# Fitting an antibody Fv to a PAS/PAC sensor protein

A helical glutamate, flanked in sequence by arginines, marks the site studied here on a putative PAS/PAC sensor protein from Geovibrionaceae. All structures and binding outcomes below are computed rather than measured.

Target: MTDFFKQMIEKTSDGIMYVSVDGTIQYWNRGCELIFGISAKQAIGENLDIIIPERHRERHWTGFNKTARTGESAYADKMLSVPALSASGEKLVIEFSMQMIEEGGEVVGFSSIVRNITEKRGK

Starting Fv: VH: EVQLVQSGAEVKKPGASVKVSCKASGYTFTGYYMHWVRQAPGQGLEWIGYIIPRSGSTTYRRKFQGRVTMTADTSTSTVYMELSSLRSEDTAVYYCARTGDDVIGFGYWGQGTLVTVSS VL: DVQVTQSPSSLSASVGDRVTITCRSSQSNDDENEKDGLSWYLHKPGKAPQLLIYEASNRASGVPDRFSGSGSGTDFTLTISSLQPEDFATYYCQQEWDGHRTFGQGTKVEIK

Predicted starting complex, target first:
Amino acid sequence: MTDFFKQMIEKTSDGIMYVSVDGTIQYWNRGCELIFGISAKQAIGENLDIIIPERHRERHWTGFNKTARTGESAYADKMLSVPALSASGEKLVIEFSMQMIEEGGEVVGFSSIVRNITEKRGK
Amino acid sequence: EVQLVQSGAEVKKPGASVKVSCKASGYTFTGYYMHWVRQAPGQGLEWIGYIIPRSGSTTYRRKFQGRVTMTADTSTSTVYMELSSLRSEDTAVYYCARTGDDVIGFGYWGQGTLVTVSS
Amino acid sequence: DVQVTQSPSSLSASVGDRVTITCRSSQSNDDENEKDGLSWYLHKPGKAPQLLIYEASNRASGVPDRFSGSGSGTDFTLTISSLQPEDFATYYCQQEWDGHRTFGQGTKVEIK
Repeated sequence: MTDFFKQMIEKTSDGIMYVSVDGTIQYWNRGCELIFGISAKQAIGENLDIIIPERHRERHWTGFNKTARTGESAYADKMLSVPALSASGEKLVIEFSMQMIEEGGEVVGFSSIVRNITEKRGK
Repeated sequence: EVQLVQSGAEVKKPGASVKVSCKASGYTFTGYYMHWVRQAPGQGLEWIGYIIPRSGSTTYRRKFQGRVTMTADTSTSTVYMELSSLRSEDTAVYYCARTGDDVIGFGYWGQGTLVTVSS
Repeated sequence: DVQVTQSPSSLSASVGDRVTITCRSSQSNDDENEKDGLSWYLHKPGKAPQLLIYEASNRASGVPDRFSGSGSGTDFTLTISSLQPEDFATYYCQQEWDGHRTFGQGTKVEIK
């Protein structure tokens, strides 16, 4: 892999992550580390629940599972705003988009681009 | 084709424990919480709590805290609910339930397990 | 803890009647970024409960259009526009709050 693709992903202030269909974090860029305060070493292998407030988890997974089952790509065209948590338990509002990732015609996971909008929404 | 199949009826004495199973099929077991609800004779529905099968994390209604234990076996796609220190008022039909597709309401239910507590 | 109260506890009705059941939650679920977590169920003896309405007003798949839900905040209503023989049952509302659920005490709809 050429180094410039890695630098593009690692130098953006936007969070970029990849999660498997069961919600396991498999990639976590520096943008995610800055937004959530969770290092890649801490995040990779964990479930995405670590950034989802407990009260929103069941609703989140209901929507996630619908997308994984239906293959619906409508979310790829939209930025959605949702509550999230930092490592310290600080409440965040994030804006994200999501893309299905396929191998051999099967959905194997989802990538997301994430932006912290807490200051915009709090004001 | 989501199915939740529960273990058979149980008769127990006061002070004993009961363990009810709920075997799931037709969906990704670790993708959804599993809830438990009961109904005592002549009474309404009562939510007990849930388990997150992926992590084993549980949340119980305060009334049941300390008496209920839920566990999940991902290798068999089965959730268990154990209720200890049984009393006569624990006589009820116990249901496992899952949210419906895309909704927060319980769209899928087990067939129910009658637990009778009598001396 | 959130308390949920249904009214009435029971009612008698004839086939073809319009039936209205109310549900009051002690806590509003109207967060800016959340939908109401209020569901309605139908329950007959010997059967598992059946989801009728979710998020206050959405009919679950396969539920006839004579069933409708309305309301927001703390006050919710289930309406059966023209009662059918199969609709004699006990109805429950259920409020979701922080992953928890509280059922109302139930409303028994009996044949007149």

Numbering is sequential along each chain, and antibody residues are labelled heavy or light. The glutamate is target Glu58. Each trial modifies the template, meaning the best design so far.

## Trial 1

Q: Heavy Gly100 in CDR-H3 grazes target Thr62, and light Arg101 in CDR-L3 forms a salt bridge with target Glu58. Will heavy G100T with light R101N let the binder engage the target more strongly?

A: No, it is predicted to engage far less strongly, and the template stays. No reliable pose emerges. Asparagine cannot replace arginine's charge, and threonine may strain a loop that needs glycine's flexibility. Either could be responsible.

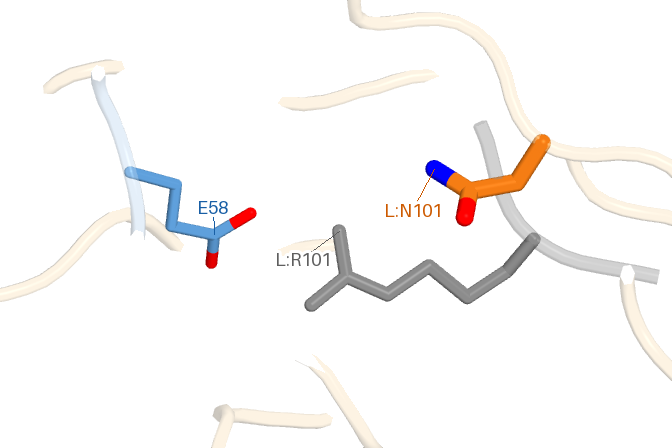
Light R101N is shown with target Glu58, with the old side chain gray, the new one orange and the target blue. These views use one predicted model apiece and draw its polar contacts as dashes; the description keeps to bonds found in a majority of the models.

## Trial 2

Q: In CDR-H1, heavy Tyr32 rests against target Asn65, and heavy Tyr33 against target Arg57 and Glu58. Light Gly99 in CDR-L3 skims target Glu58. Is it true that heavy Y32H and Y33T with light G99N would leave binding unaffected?

A: Yes, predicted binding is essentially unaffected, so the template is kept. The new residues make only glancing contacts. Heavy Ile52 now meets target Arg57, while heavy Arg54 trades target Asn47 and Asp49 for Trp61 and Asn65. This rearrangement may compensate for the lost tyrosine packing.

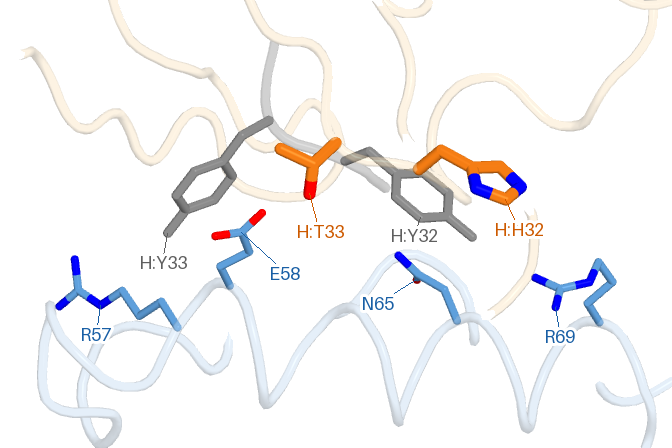
Heavy Y33T and Y32H are shown with target Arg57, Glu58, Asn65 and Arg69.

## Trial 3

Q: The backbone of heavy Gly31 in CDR-H1 hydrogen-bonds to target Asn65, while heavy Tyr33 and heavy Thr99 of CDR-H3 lie against target Glu58. Might the heavy G31R, Y33R and T99Y variant be expected to bind more poorly?

A: Yes, much poorer binding is expected, and the template stands. The complex cannot be modelled with confidence. Larger side chains may crowd target Glu58, but no single substitution can be blamed.

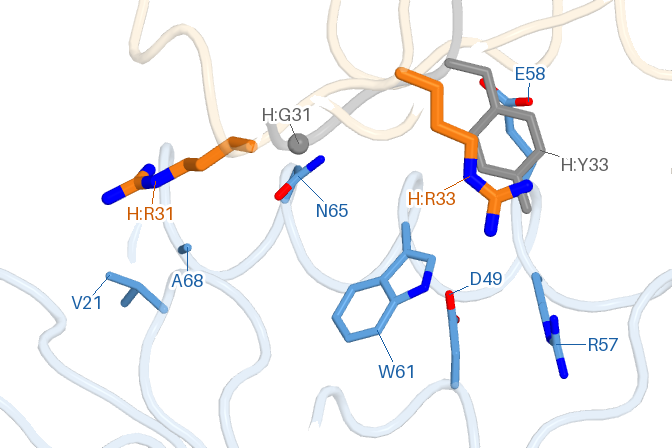
Heavy Y33R and G31R appear among target residues including Arg57, Glu58 and Asn65.

## Trial 4

Q: Heavy Val103 in CDR-H3 only brushes target Thr62. Will heavy V103S let the binder engage the target more strongly?

A: Yes, stronger engagement is predicted, and this becomes the template. Serine touches target Thr62 just as lightly, so the contacts do not explain the gain. A small polar residue may simply suit this loop better.

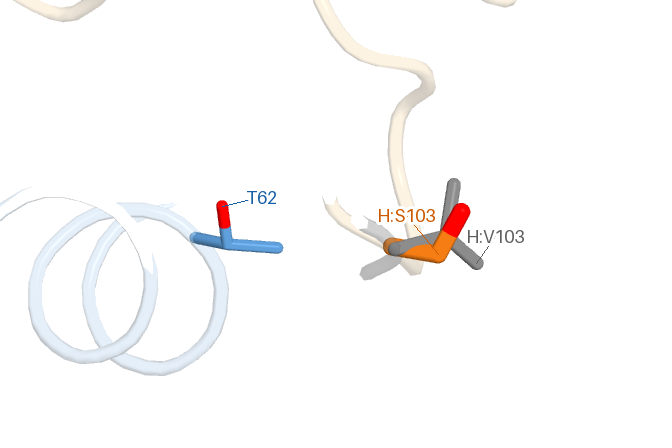
Heavy V103S is shown beside target Thr62.

## Trial 5

Q: Heavy Tyr33 leans on target Glu58, and light Arg101 pairs with its charge. Is it true that heavy Y33H with light R101M would leave binding unaffected?

A: No, computed binding drops sharply, and both are discarded. The variant has no dependable pose. Since heavy Tyr33 is replaced without net cost in trial 2, the lost salt bridge is the likelier cause, though it is not tested alone.

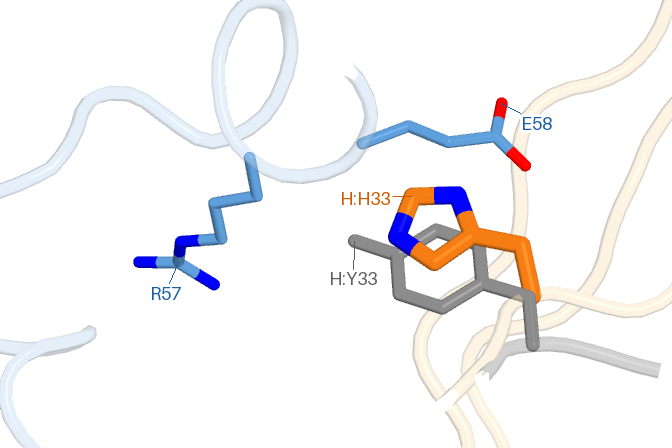
Heavy Y33H is shown with target Arg57 and Glu58.

## Trial 6

Q: Heavy His35 in CDR-H1 hydrogen-bonds to target Glu58, and light Asn33 in CDR-L1 to the backbone of target Ser81. Might heavy H35Y with light N33S be expected to bind more poorly?

A: Yes, far poorer binding is expected, so the template is unchanged. No convincing placement is found. Tyrosine may be too long to reproduce histidine's hydrogen bond, and serine too short to reproduce asparagine's.

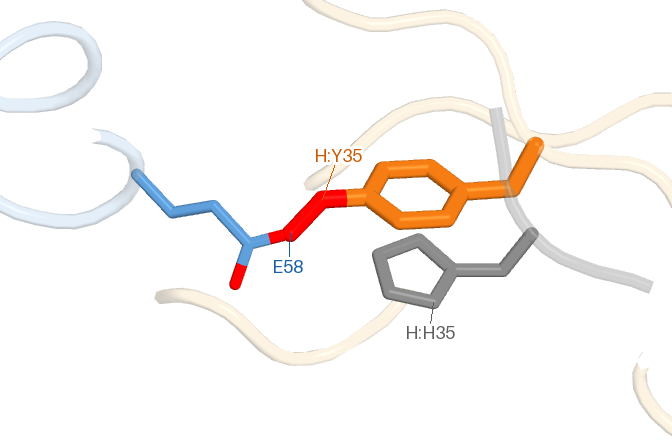
Heavy H35Y appears beside target Glu58.

## Trial 7

Q: In CDR-H3, heavy Asp101 lies against target Arg69, heavy Asp102 forms salt bridges with target Lys66 and Arg69, and heavy Ser103 grazes target Thr62. Will heavy D101A, D102E and S103R strengthen engagement?

A: No, modelled engagement is much weaker, and none is kept. The pose is too uncertain to read. The loop loses negative charge and gains an arginine, which plausibly suits this basic patch of the target badly.

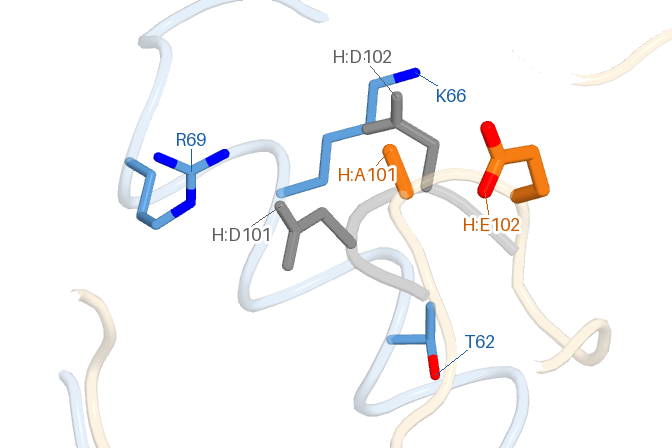
Heavy D101A and D102E are shown with target Thr62, Lys66 and Arg69.

## Trial 8

Q: Heavy Gly31 hydrogen-bonds to target Asn65, and light Asn33 to the backbone of target Ser81. Light Gly37 in CDR-L1 skims target Arg59. Is it true that heavy G31K with light N33L and G37L would leave binding unaffected?

A: No, binding is predicted to rise, and all three enter the template. Heavy Lys31 keeps the backbone bond, packs against target Asn65 and hydrogen-bonds to the backbone of target Val21. Light Leu37 settles against target Arg59, while light Leu33 gives up its predecessor's bond and brushes target Pro83. Target Arg59 also loses its hydrogen bond to light Lys35 and its salt bridge to light Glu96. Packing at the former glycines may outweigh these losses, but the credit cannot be divided.

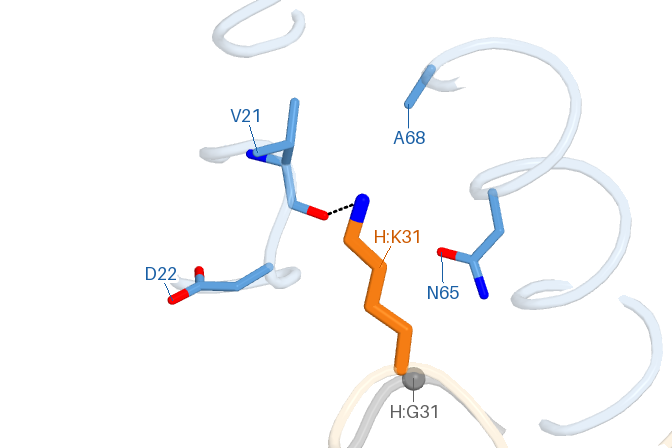
Heavy G31K is shown with target Val21, Asp22, Asn65 and Ala68.

## Trial 9

Q: Heavy Tyr32 and Tyr33 rest on target Asn65 and Glu58, respectively. Might the heavy Y32T and Y33K variant be expected to bind more poorly?

A: Yes, it should bind far more poorly, and the template stays. No trustworthy pose results. A positive charge near target Glu58 apparently cannot make up for removing both rings.

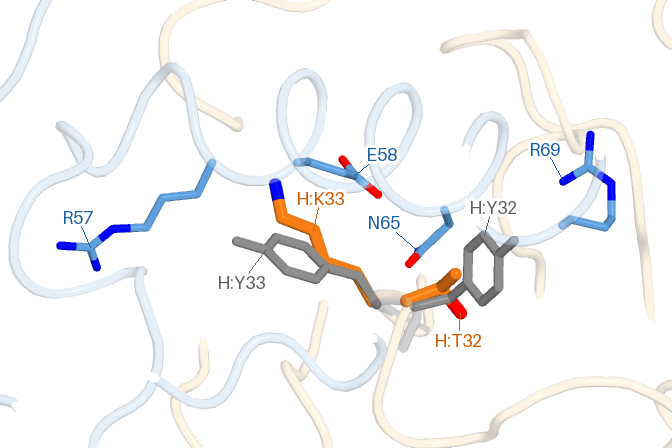
Heavy Y33K and Y32T are overlaid on the template's pose, with target Arg57, Glu58, Asn65 and Arg69.

## Trial 10

Q: Heavy Tyr50 in CDR-H2 just reaches target Glu54, and heavy Ile104 in CDR-H3 presses against target Arg59. Will heavy Y50R with I104P let the binder engage more strongly?

A: No, far weaker engagement is predicted, and the pair is dropped. Heavy Arg50 forms a salt bridge with target Glu54 and hydrogen-bonds to its backbone, and heavy Tyr33 gains packing with target Trp61. However, heavy Pro104 merely grazes target Thr62, and heavy Asp101 loses its packing with target Arg69. Proline may distort CDR-H3, costing more than the new contacts return.

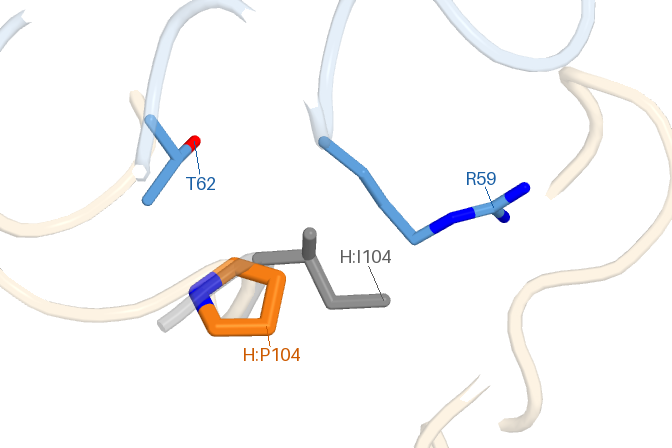
Heavy I104P is shown with target Arg59 and Thr62.

## Trial 11

Q: Heavy Thr99 sits against target Glu58. Is it true that heavy T99S would leave binding unaffected?

A: No, computed binding rises, and serine joins the template. It touches target Glu58 and Thr62 only lightly. Removing a methyl group may relieve crowding, consistent with the poor result of the variant carrying tyrosine here in trial 3.

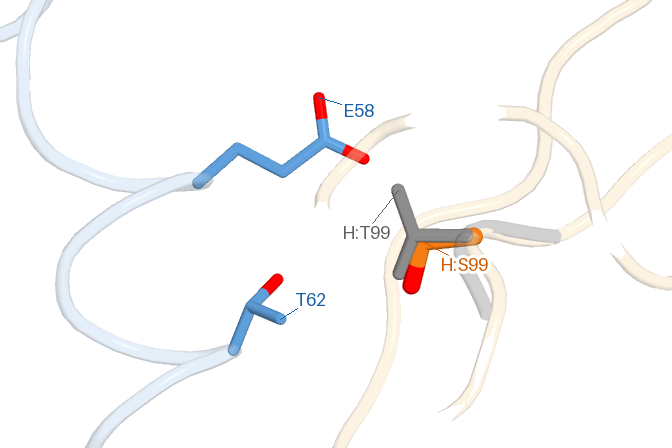
Heavy T99S appears with target Glu58 and Thr62.

## Trial 12

Q: Light Asn29 in CDR-L1 makes no persistent contact with the target. Might the light N29L variant be expected to bind more poorly?

A: No; predicted binding is similar, so the template is retained. Leucine also has no lasting contact. Light Asp98 gains packing against target Arg55, without evident benefit.

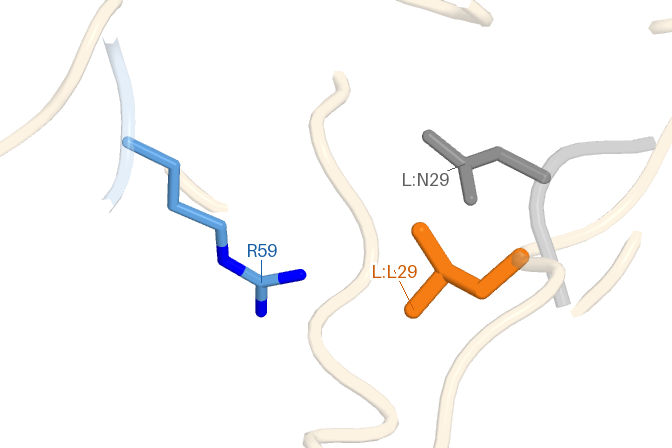
Light N29L is shown with target Arg59.

## Trial 13

Q: Neither light Asn29 nor light His100 of CDR-L3 consistently touches the target. Will light N29L together with H100P let the binder engage more strongly?

A: Yes, it is predicted to engage more strongly, and both enter the template. Neither new residue makes steady contact, but light Asp31 gains a salt bridge with target Arg59, and light Glu32 pairs with target Arg55 and packs against target Pro83. Since light N29L alone is neutral, proline or its combination with leucine appears responsible, perhaps by repositioning the light-chain loops.

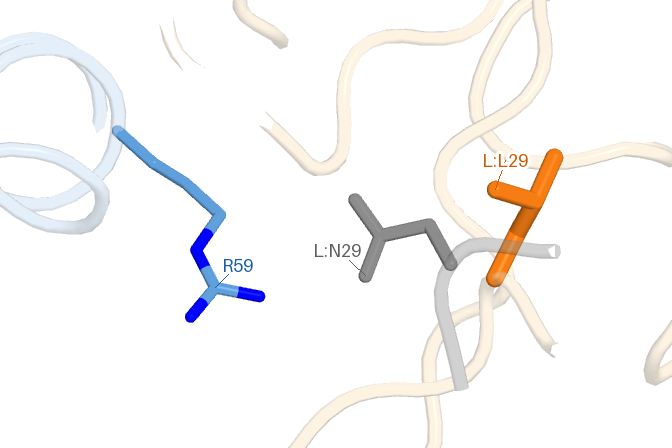
Light N29L, from this pair, is shown with target Arg59.

## Trial 14

Q: Heavy Lys31 and Tyr32 lie against target Asn65, heavy Tyr32 also hydrogen-bonds to target Arg69, and heavy Tyr33 rests on target Glu58. Is it true that heavy K31S, Y32S and Y33N would leave binding unaffected?

A: No, modelled binding falls steeply, and the template stands. Heavy Ser31 keeps only the backbone bond to target Asn65, and heavy Asn33 still packs against target Glu58. Heavy Ser32 loses steady contact, and heavy Asp101 no longer rests on target Arg69. The short side chains probably leave target Asn65 and Arg69 poorly covered.

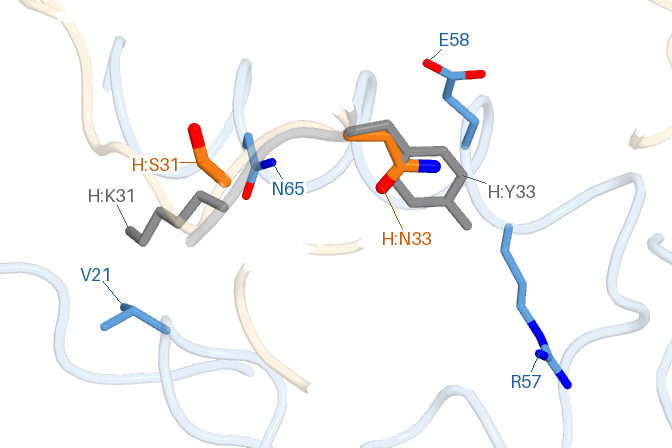
Heavy K31S and Y33N are shown with target Val21, Arg57, Glu58 and Asn65.

## The resulting design

The best design comes from trial 13 and is predicted to bind far better than the start, with a confidently modelled interface. It carries heavy G31K, T99S and V103S, and light N29L, N33L, G37L and H100P.

Final Fv: VH: EVQLVQSGAEVKKPGASVKVSCKASGYTFTKYYMHWVRQAPGQGLEWIGYIIPRSGSTTYRRKFQGRVTMTADTSTSTVYMELSSLRSEDTAVYYCARSGDDSIGFGYWGQGTLVTVSS VL: DVQVTQSPSSLSASVGDRVTITCRSSQSLDDELEKDLLSWYLHKPGKAPQLLIYEASNRASGVPDRFSGSGSGTDFTLTISSLQPEDFATYYCQQEWDGPRTFGQGTKVEIK

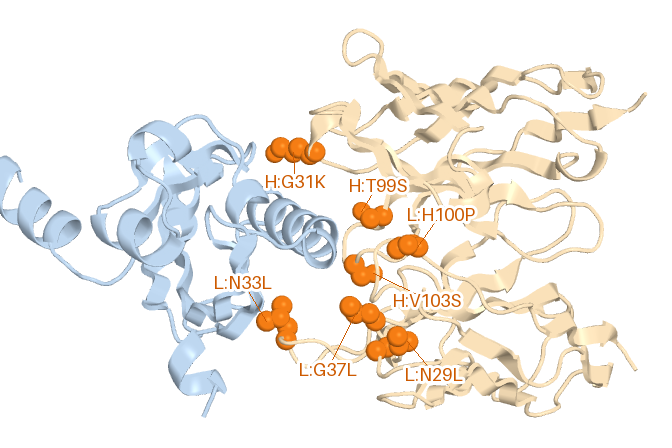
The final complex shows the target in pale blue and the binder in pale orange, with side chains that differ from the start as orange spheres.

## What this target wants

The predictions favor surrounding target Glu58 with a positive charge at light Arg101, a compact hydrogen-bond donor at heavy His35, and packing from heavy Tyr33 and Ile104. Small serines are preferred at heavy positions 99 and 103.

They also favor acidic partners for the target's basic residues: heavy Asp101 and Asp102 toward target Arg69 and Lys66, and light Asp31 and Glu32 toward target Arg59 and Arg55, perhaps helped by light Pro100. Aliphatic heavy Ile104 and light Leu37 cover target Arg59, light Leu33 meets target Tyr75 and Leu80, and the long heavy Lys31 and aromatic heavy Tyr32 cover target Asn65.

The predictions disfavor variants that neutralize light Arg101, add bulk around target Glu58, make CDR-H3 less acidic, put proline at heavy position 104, or remove the rings at both heavy positions 32 and 33. Each of these cautions is inferred from combined substitutions.